# Shaping a minibinder against CheW

The target is the cyanobacterial chemotaxis protein CheW: MIASEGFDPIEETEKLQHATDGNAVQFLLFGQGESQFAIDLMSVREVLFLRQQSICAVPNTLPYLIGLTNLRGEILAVADFGRFMGAEPVDPDSPQSRILVVEVPNGNNNALSNVRMGLALSRVYGVISVNRDRIVSSIDVSEEVAPFLRGLYDLNGSLVMILDIEALAQSERW

The starting design is a helical minibinder of 79 residues: SLEELLERFSREIQEVVKQFIAKQIRKMSDEELEELFYKLFKNYVKEITGSDVEFSEEEERLIREAIRELIEVVREMLQ

Predicted complex (target, then binder):
Amino acid sequence: MIASEGFDPIEETEKLQHATDGNAVQFLLFGQGESQFAIDLMSVREVLFLRQQSICAVPNTLPYLIGLTNLRGEILAVADFGRFMGAEPVDPDSPQSRILVVEVPNGNNNALSNVRMGLALSRVYGVISVNRDRIVSSIDVSEEVAPFLRGLYDLNGSLVMILDIEALAQSERW
Amino acid sequence: SLEELLERFSREIQEVVKQFIAKQIRKMSDEELEELFYKLFKNYVKEITGSDVEFSEEEERLIREAIRELIEVVREMLQ
């Protein structure tokens, strides 16, 4: 088809890729156990050292609820991300352990405020740029993990699990 | 003032209970919950003031009375 001299299918594909790449989304890359995860950086408000936070345990709590902490006059629930995902628990004494303070829209009601919580995890690696078109289906992941993933992402040969933080925060497991 | 701190604490507790700990609260006795909230309130004041806080006997009584009222509010919210 030579309907237009100015039309080039390869060039038009590259333009769309450039526009998509210009809108690539920044994600925070973190580790838990032997696995790598990423979360949309816009959902992360701050990163804290776990061992520096005073966390008040809740008696008879869920295995993945570490407790409650105060952050500048806000009371936040802090969850063990490893236990929530059915994996190795976070080591509270490791200097690498962090709490991600996350904030997501409250999608299941007409609440006036977003949902805020802390996710305790083993280590933070840094920020990566994620092309959303390259996130693929999370086939062959466990039932404990799958509901909380947007998909999988190949980061230079390493497999990264892209979190669905809204699904995690609004889970019926709380 | 102590009353202002208790009011702010009450609002924060109600929010976290709605979102994350309702199931645990339902399993706890009022006595257990009073001790949890009192411990949390001491940490709350410590974080705001920057130092460990010792409450007088009269202050502790006032705090625990406010916490018992908060427990009633929480129980009604979760019914």

The site on CheW combines strands carrying the nonpolar residues L68, I75, A77, V115 and M117 with neighboring loops: the stretch from C56 to L62, the turn at R72 and G73, and the tail ending in W174. The binder meets this surface with its first two helices.

All structures and effects described here are computed predictions, plausible but untested by experiment. Each variant is made from and compared with the reference, meaning the best design so far. Edits always refer to the binder, and target residues are labeled as such.

## Helix 2 and the facing side of helix 1

The first variant is E47R, in helix 2, where the glutamate rests against target N70. Predicted affinity after this edit stands far below that of the reference. The arginine still touches N70 and even hydrogen bonds to its backbone, so the contacts do not explain the loss. A positive charge may be unwelcome near target R72.

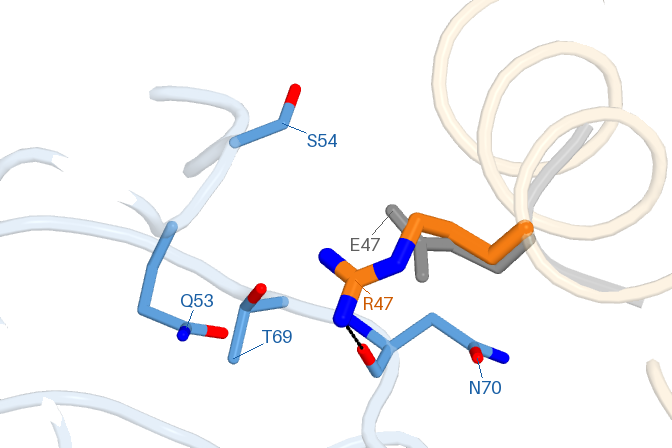
E47R beside target S54 and N70, with the old side chain gray, the new one orange and target residues blue. Each close-up shows one of several predicted models, with close polar atoms joined by dashes; the text counts only contacts that most of the models share.

Next comes E12R+K23M+L36Y+E47L. Binder E12 and K23 hydrogen bond to the target backbone, the former at I75 and the latter at E172 and W174; L36 grazes target C56, and E47 meets target N70. In a word, the prediction is worse, and by a wide margin. R12 forms a salt bridge with target E74 and Y36 spreads over the target's C56 loop, but the original hydrogen bonds are gone. Those losses may outweigh the gains, though no single edit can be blamed.

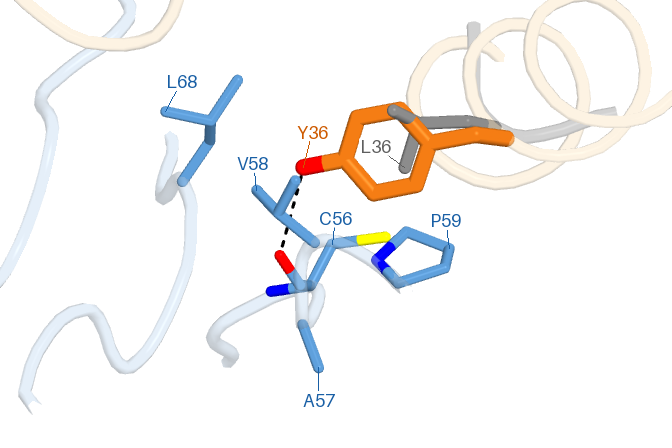
L36Y with target C56, A57, V58, P59 and L68.

E12S+E15I+Q19A alters helix 1, where E12 lies near the like charge of target E74, while E15 and Q19 only skim CheW. Put simply, the binder is expected to hold about as tightly as before. Serine keeps the hydrogen bond to the target I75 backbone, and I15 reaches target V115. That bond may matter more than side-chain length at position 12. The reference is unchanged.

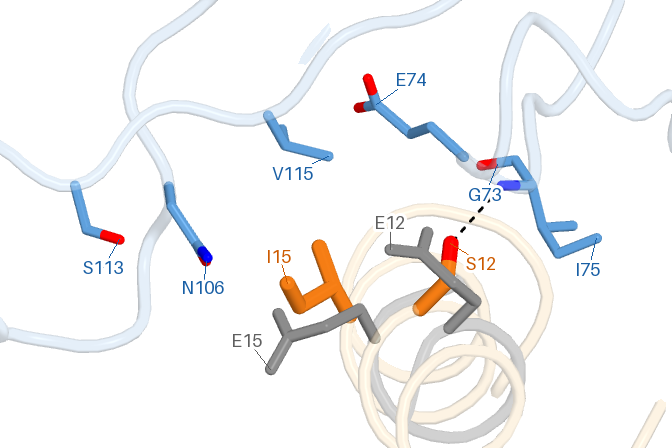
E12S and E15I with target E74, I75, S113 and V115.

L36Q replaces a leucine lying loosely against target C56, A57 and V58. Modelled affinity falls below that of the reference. The glutamine contacts target P59, while binder K39 loses target C56. A polar amide probably suits this largely nonpolar patch poorly, since it sheds water without gaining a hydrogen bond to the target.

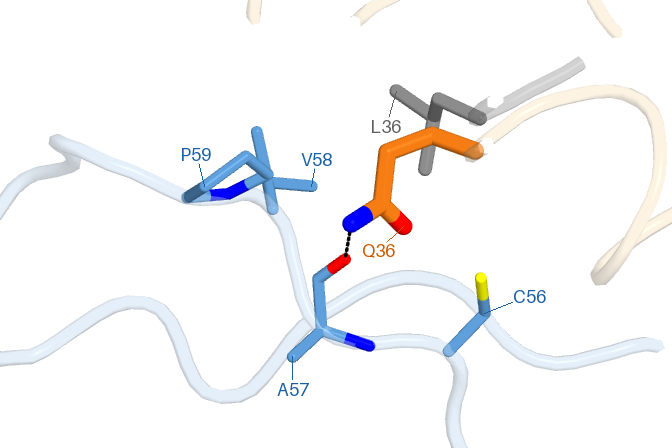
L36Q with target C56, A57, V58 and P59.

## Around the target's R72 turn

E47D shortens the acidic side chain touching target N70 by one methylene group. The computed verdict, in a word, is better. Aspartate keeps that contact and hydrogen bonds to the target R72 backbone; binder F9 and I13 also settle against target I75, and binder I48 against target G73. The shorter reach seems to fit the carboxylate to the turn and let both helices approach. This variant becomes the reference.

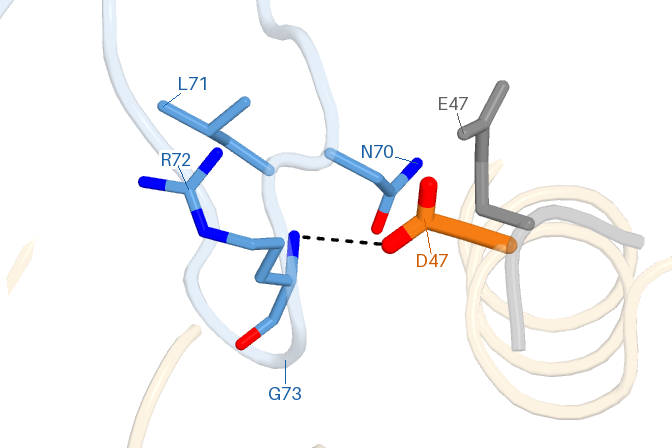
E47D with target N70, L71, R72 and G73.

In I13V+I25V+Y44H, the outgoing I13 touches target I75, I25 has no lasting contact, and Y44 covers target N70, G73 and I75. Simply put, the binder is predicted to stick more tightly. V13 and H44 themselves touch less, with histidine retaining only target G73, but binder R8 now hydrogen bonds to the target R72 backbone and V16 meets target I75. Smaller side chains may let the turn sit closer, although their contributions cannot be separated. All three edits are carried forward.

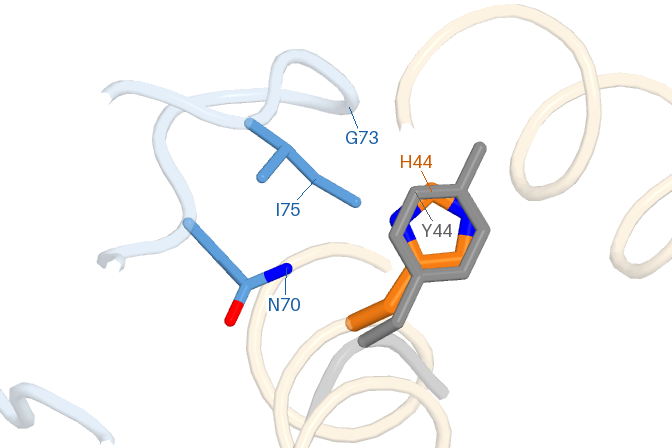
Y44H with target N70, G73 and I75.

## The rim of the interface

E15K+K18R+N43L+E65R involves peripheral positions: K18 brushes target N109, N43 brushes target S54, C56 and N70, and neither glutamate makes steady contact. Predicted affinity stands level with that of the reference. K15 gains a salt bridge to target E74, and L43 leans on target S54. Exposed contacts often earn little because water competes for them, which may apply here. The edits are not kept.

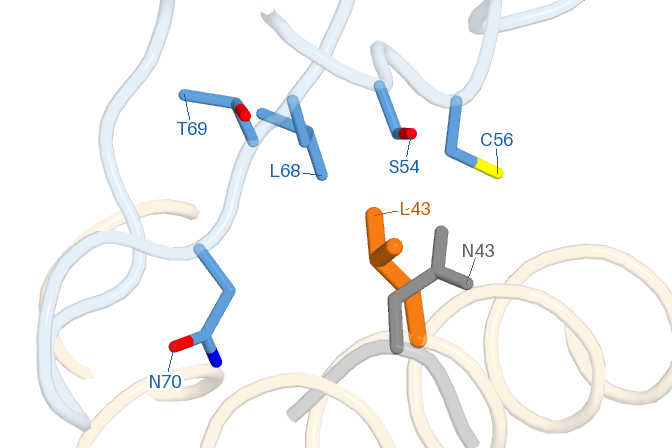
N43L with target S54, C56 and N70.

Q19N shortens an amide side chain that lies against target V115. One word sums up the prediction: neutral. Asparagine preserves the contact, suggesting that the extra length of glutamine contributes little. The reference stays as it is.

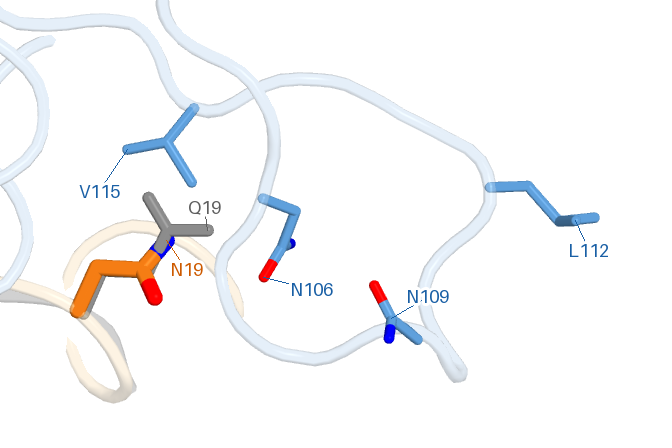
Q19N with target N106, N109, L112 and V115.

The same edit returns in E4P+Q19N+K39P+E69R. Beforehand, Q19 touches target V115 and K39 touches target C56, while binder E4 and E69 have no steady partner. Put plainly, this combination is expected to tighten binding. The new residues hardly touch CheW, but binder L36 now nestles against target C56 and L68, and D47 against target R72. Since Q19N alone is neutral, the gain probably depends on the other edits; proline, which disturbs helical hydrogen bonding, might reposition helix 2. This variant is the new reference.

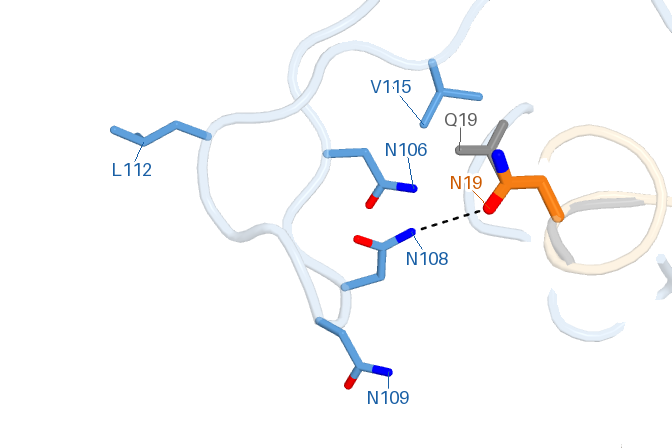
Q19N with target N106, N108, N109, L112 and V115.

## The far end of helix 1

In R8K+F20L+E32D, the original R8 bonds to the backbone of target R72 and G73, F20 sits among target A77, V115, M117 and W174, and E32 grazes target N60. Computed affinity roughly matches that of the reference, which is retained. K8 keeps the bond to target G73, L20 keeps the nonpolar partners except A77, and D32 meets target P59. Binder E12 loses its backbone bond and V16 some packing, but new contacts with the target's tail may compensate.

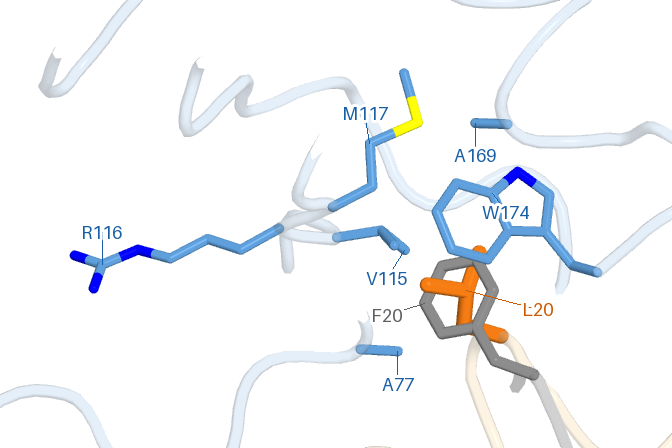
F20L with target A77, V115, M117 and W174.

Q24P replaces a glutamine resting on target V58, T61 and L62. In a word, the modelled effect is neutral. Proline retains target V58 and T61, although some packing elsewhere lapses. Its position late in helix 1 may limit the cost of a helix-breaking residue. The edit is not adopted.

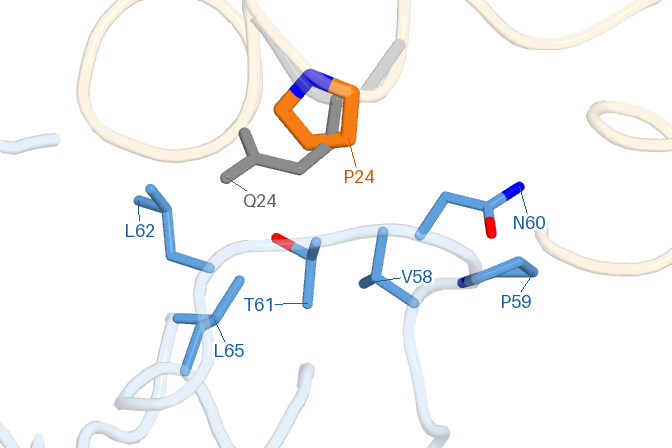
Q24P with target V58, T61 and L62.

## The turn and the central strands

D47E restores glutamate where aspartate contacts target N70, L71 and R72 and bonds to the backbone of R72 and G73. Put simply, the binder is predicted to stick less tightly. Glutamate keeps the N70 contact and the R72 bond, but gives up the G73 bond and the remaining packing. Because the charge is unchanged, geometry is the likely reason for preferring aspartate.

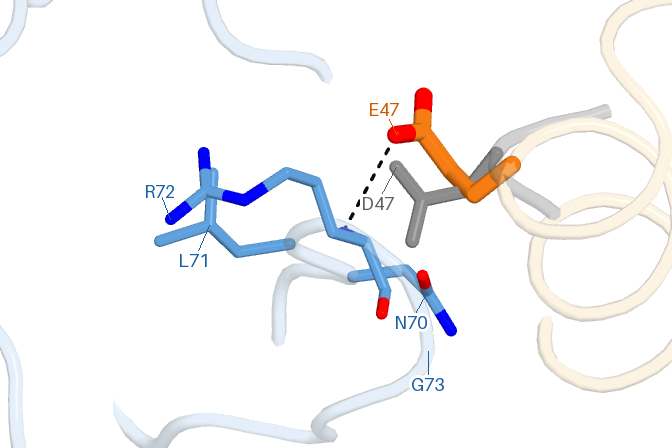
D47E with target N70, L71, R72 and G73.

E32R+P39Q+N43S+D47S changes that same aspartate, along with three residues that lightly touch the target around N60, C56 and N70. Expected affinity stands below that of the reference. S43 hydrogen bonds to target N70, but S47 makes no bonds to the turn, and binder L36 leaves target C56 and L68. Losing the aspartate is a plausible cause, though this variant does not isolate it.

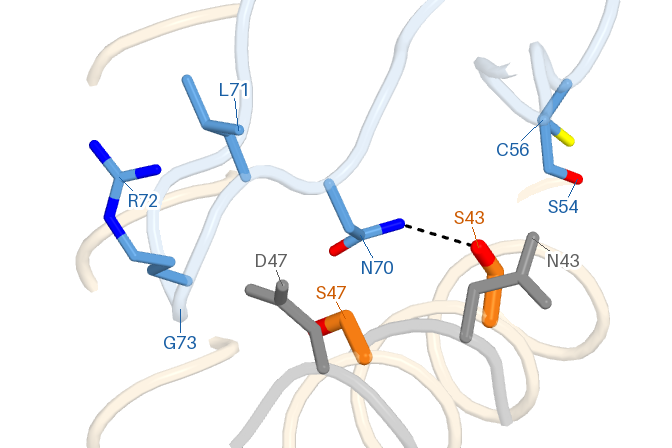
D47S and N43S with target S54, N70, R72 and G73.

R8H+K23H+L40M replaces the residues bonding to the target backbone at R72 and G73 and at E172 and W174, together with a leucine seated on target C56, L68 and I75. The prediction, in brief, is much worse. H8 bonds only to target G73, H23 nearly lets go of the tail, and M40 keeps its packing but loses a backbone hydrogen bond with target N70. Histidine may be too short to replace the long basic side chains, but any of the edits could contribute.

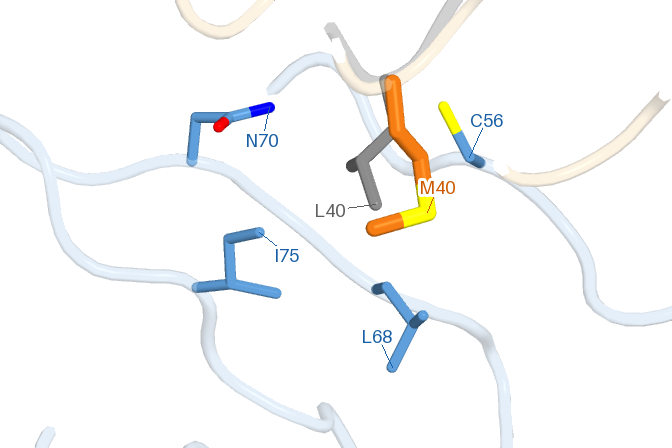
L40M with target C56, L68, N70 and I75.

In F9L+N19K+Q24E, the outgoing F9 lies on target I75, N19 skims target W174, and Q24 meets target V58, T61 and L62. In plain terms, the modelled grip loosens. K19 and E24 add hydrogen bonds to target A169 and T61, respectively, yet L9 shifts to target G73, binder V16 loses target A77, and F20 loses target V115. The new polar contacts apparently fail to repay the lost nonpolar packing.

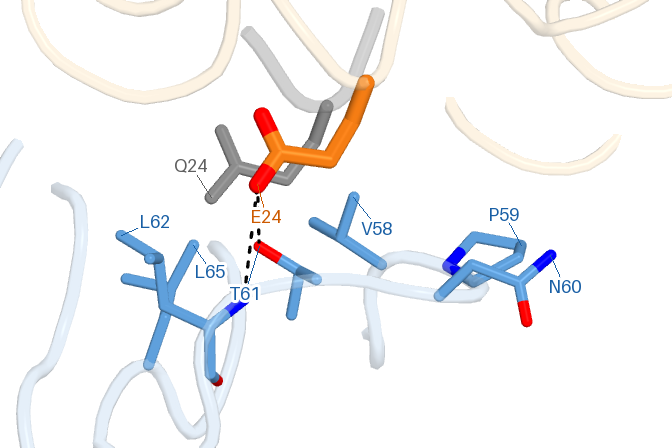
Q24E with target V58, T61 and L62.

E12Q+N19K+N43D+H44F changes E12, bonded to the target I75 backbone, H44, resting on target G73, and two asparagines at the rim. Predicted affinity comes out below that of the reference. Q12 adds a bond to target G73, K19 touches target V115 and F44 reaches target I75, but binder R8 and D47 lose packing around the turn. A larger ring at position 44 may crowd this region, consistent with the earlier gain when histidine replaces tyrosine, though neither change is tested alone.

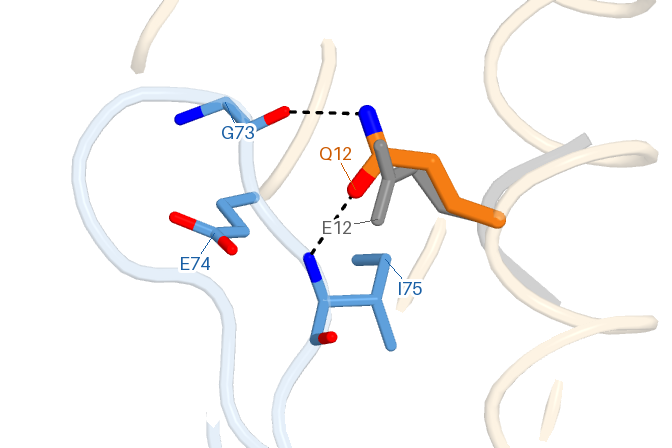
E12Q with target G73, E74 and I75.

E12D+L36F+L40F+D47R replaces the acids bonded to the target backbone at I75 and the turn, plus the leucines covering target C56 and L68. Summed up briefly, the computed result is far worse. The phenylalanines keep the leucines' nonpolar partners, but positions 12, 40 and 47 all lose their hydrogen bonds. Arginine at 47 is already costly on its own, and the bulky rings may add to the penalty by holding helix 2 away.

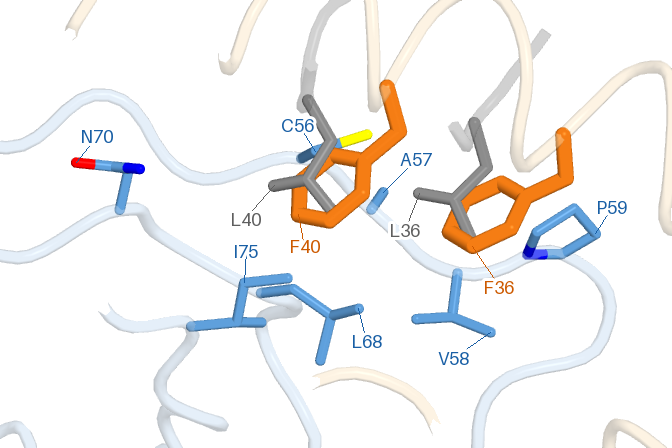
L36F and L40F with target C56, V58, P59, L68 and I75.

## The whole interface

The best design carries E4P+I13V+Q19N+I25V+K39P+Y44H+E47D+E69R. It is predicted to bind far better than the starting design, and its interface is modelled with confidence.

Its sequence is: SLEPLLERFSREVQEVVKNFIAKQVRKMSDEELEELFYPLFKNHVKDITGSDVEFSEEEERLIREAIRRLIEVVREMLQ

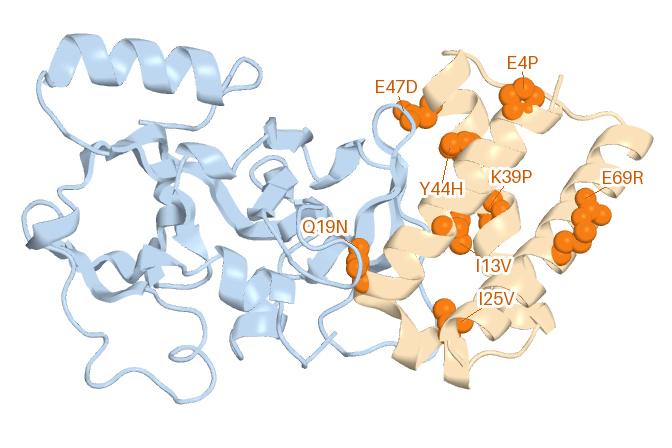
The final complex, with CheW pale blue, the binder pale orange and side chains that differ from the start as orange spheres.

The predictions favor a nonpolar center held by hydrogen bonds to the target backbone. Binder F9, V16, I21, L36 and L40 cover the patch around target L68 and I75, while F20 reaches target V115, M117 and W174. Leucine fares better than glutamine at 36 and, alongside other edits, is tolerated at 20.

The clearest preference is for aspartate at binder position 47, whose short acidic side chain fits the target's R72 and G73 turn. Combined edits suggest, less firmly, long basic residues at 8 and 23, a hydrogen-bonding residue such as glutamate or serine at 12, and a modest ring such as histidine at 44.

The predictions argue against arginine at 47 and offer no support for enlarging the leucines at 36 and 40. Added salt bridges bring no evident benefit in these variants, so they are a poor trade for the backbone hydrogen bonds or the central packing.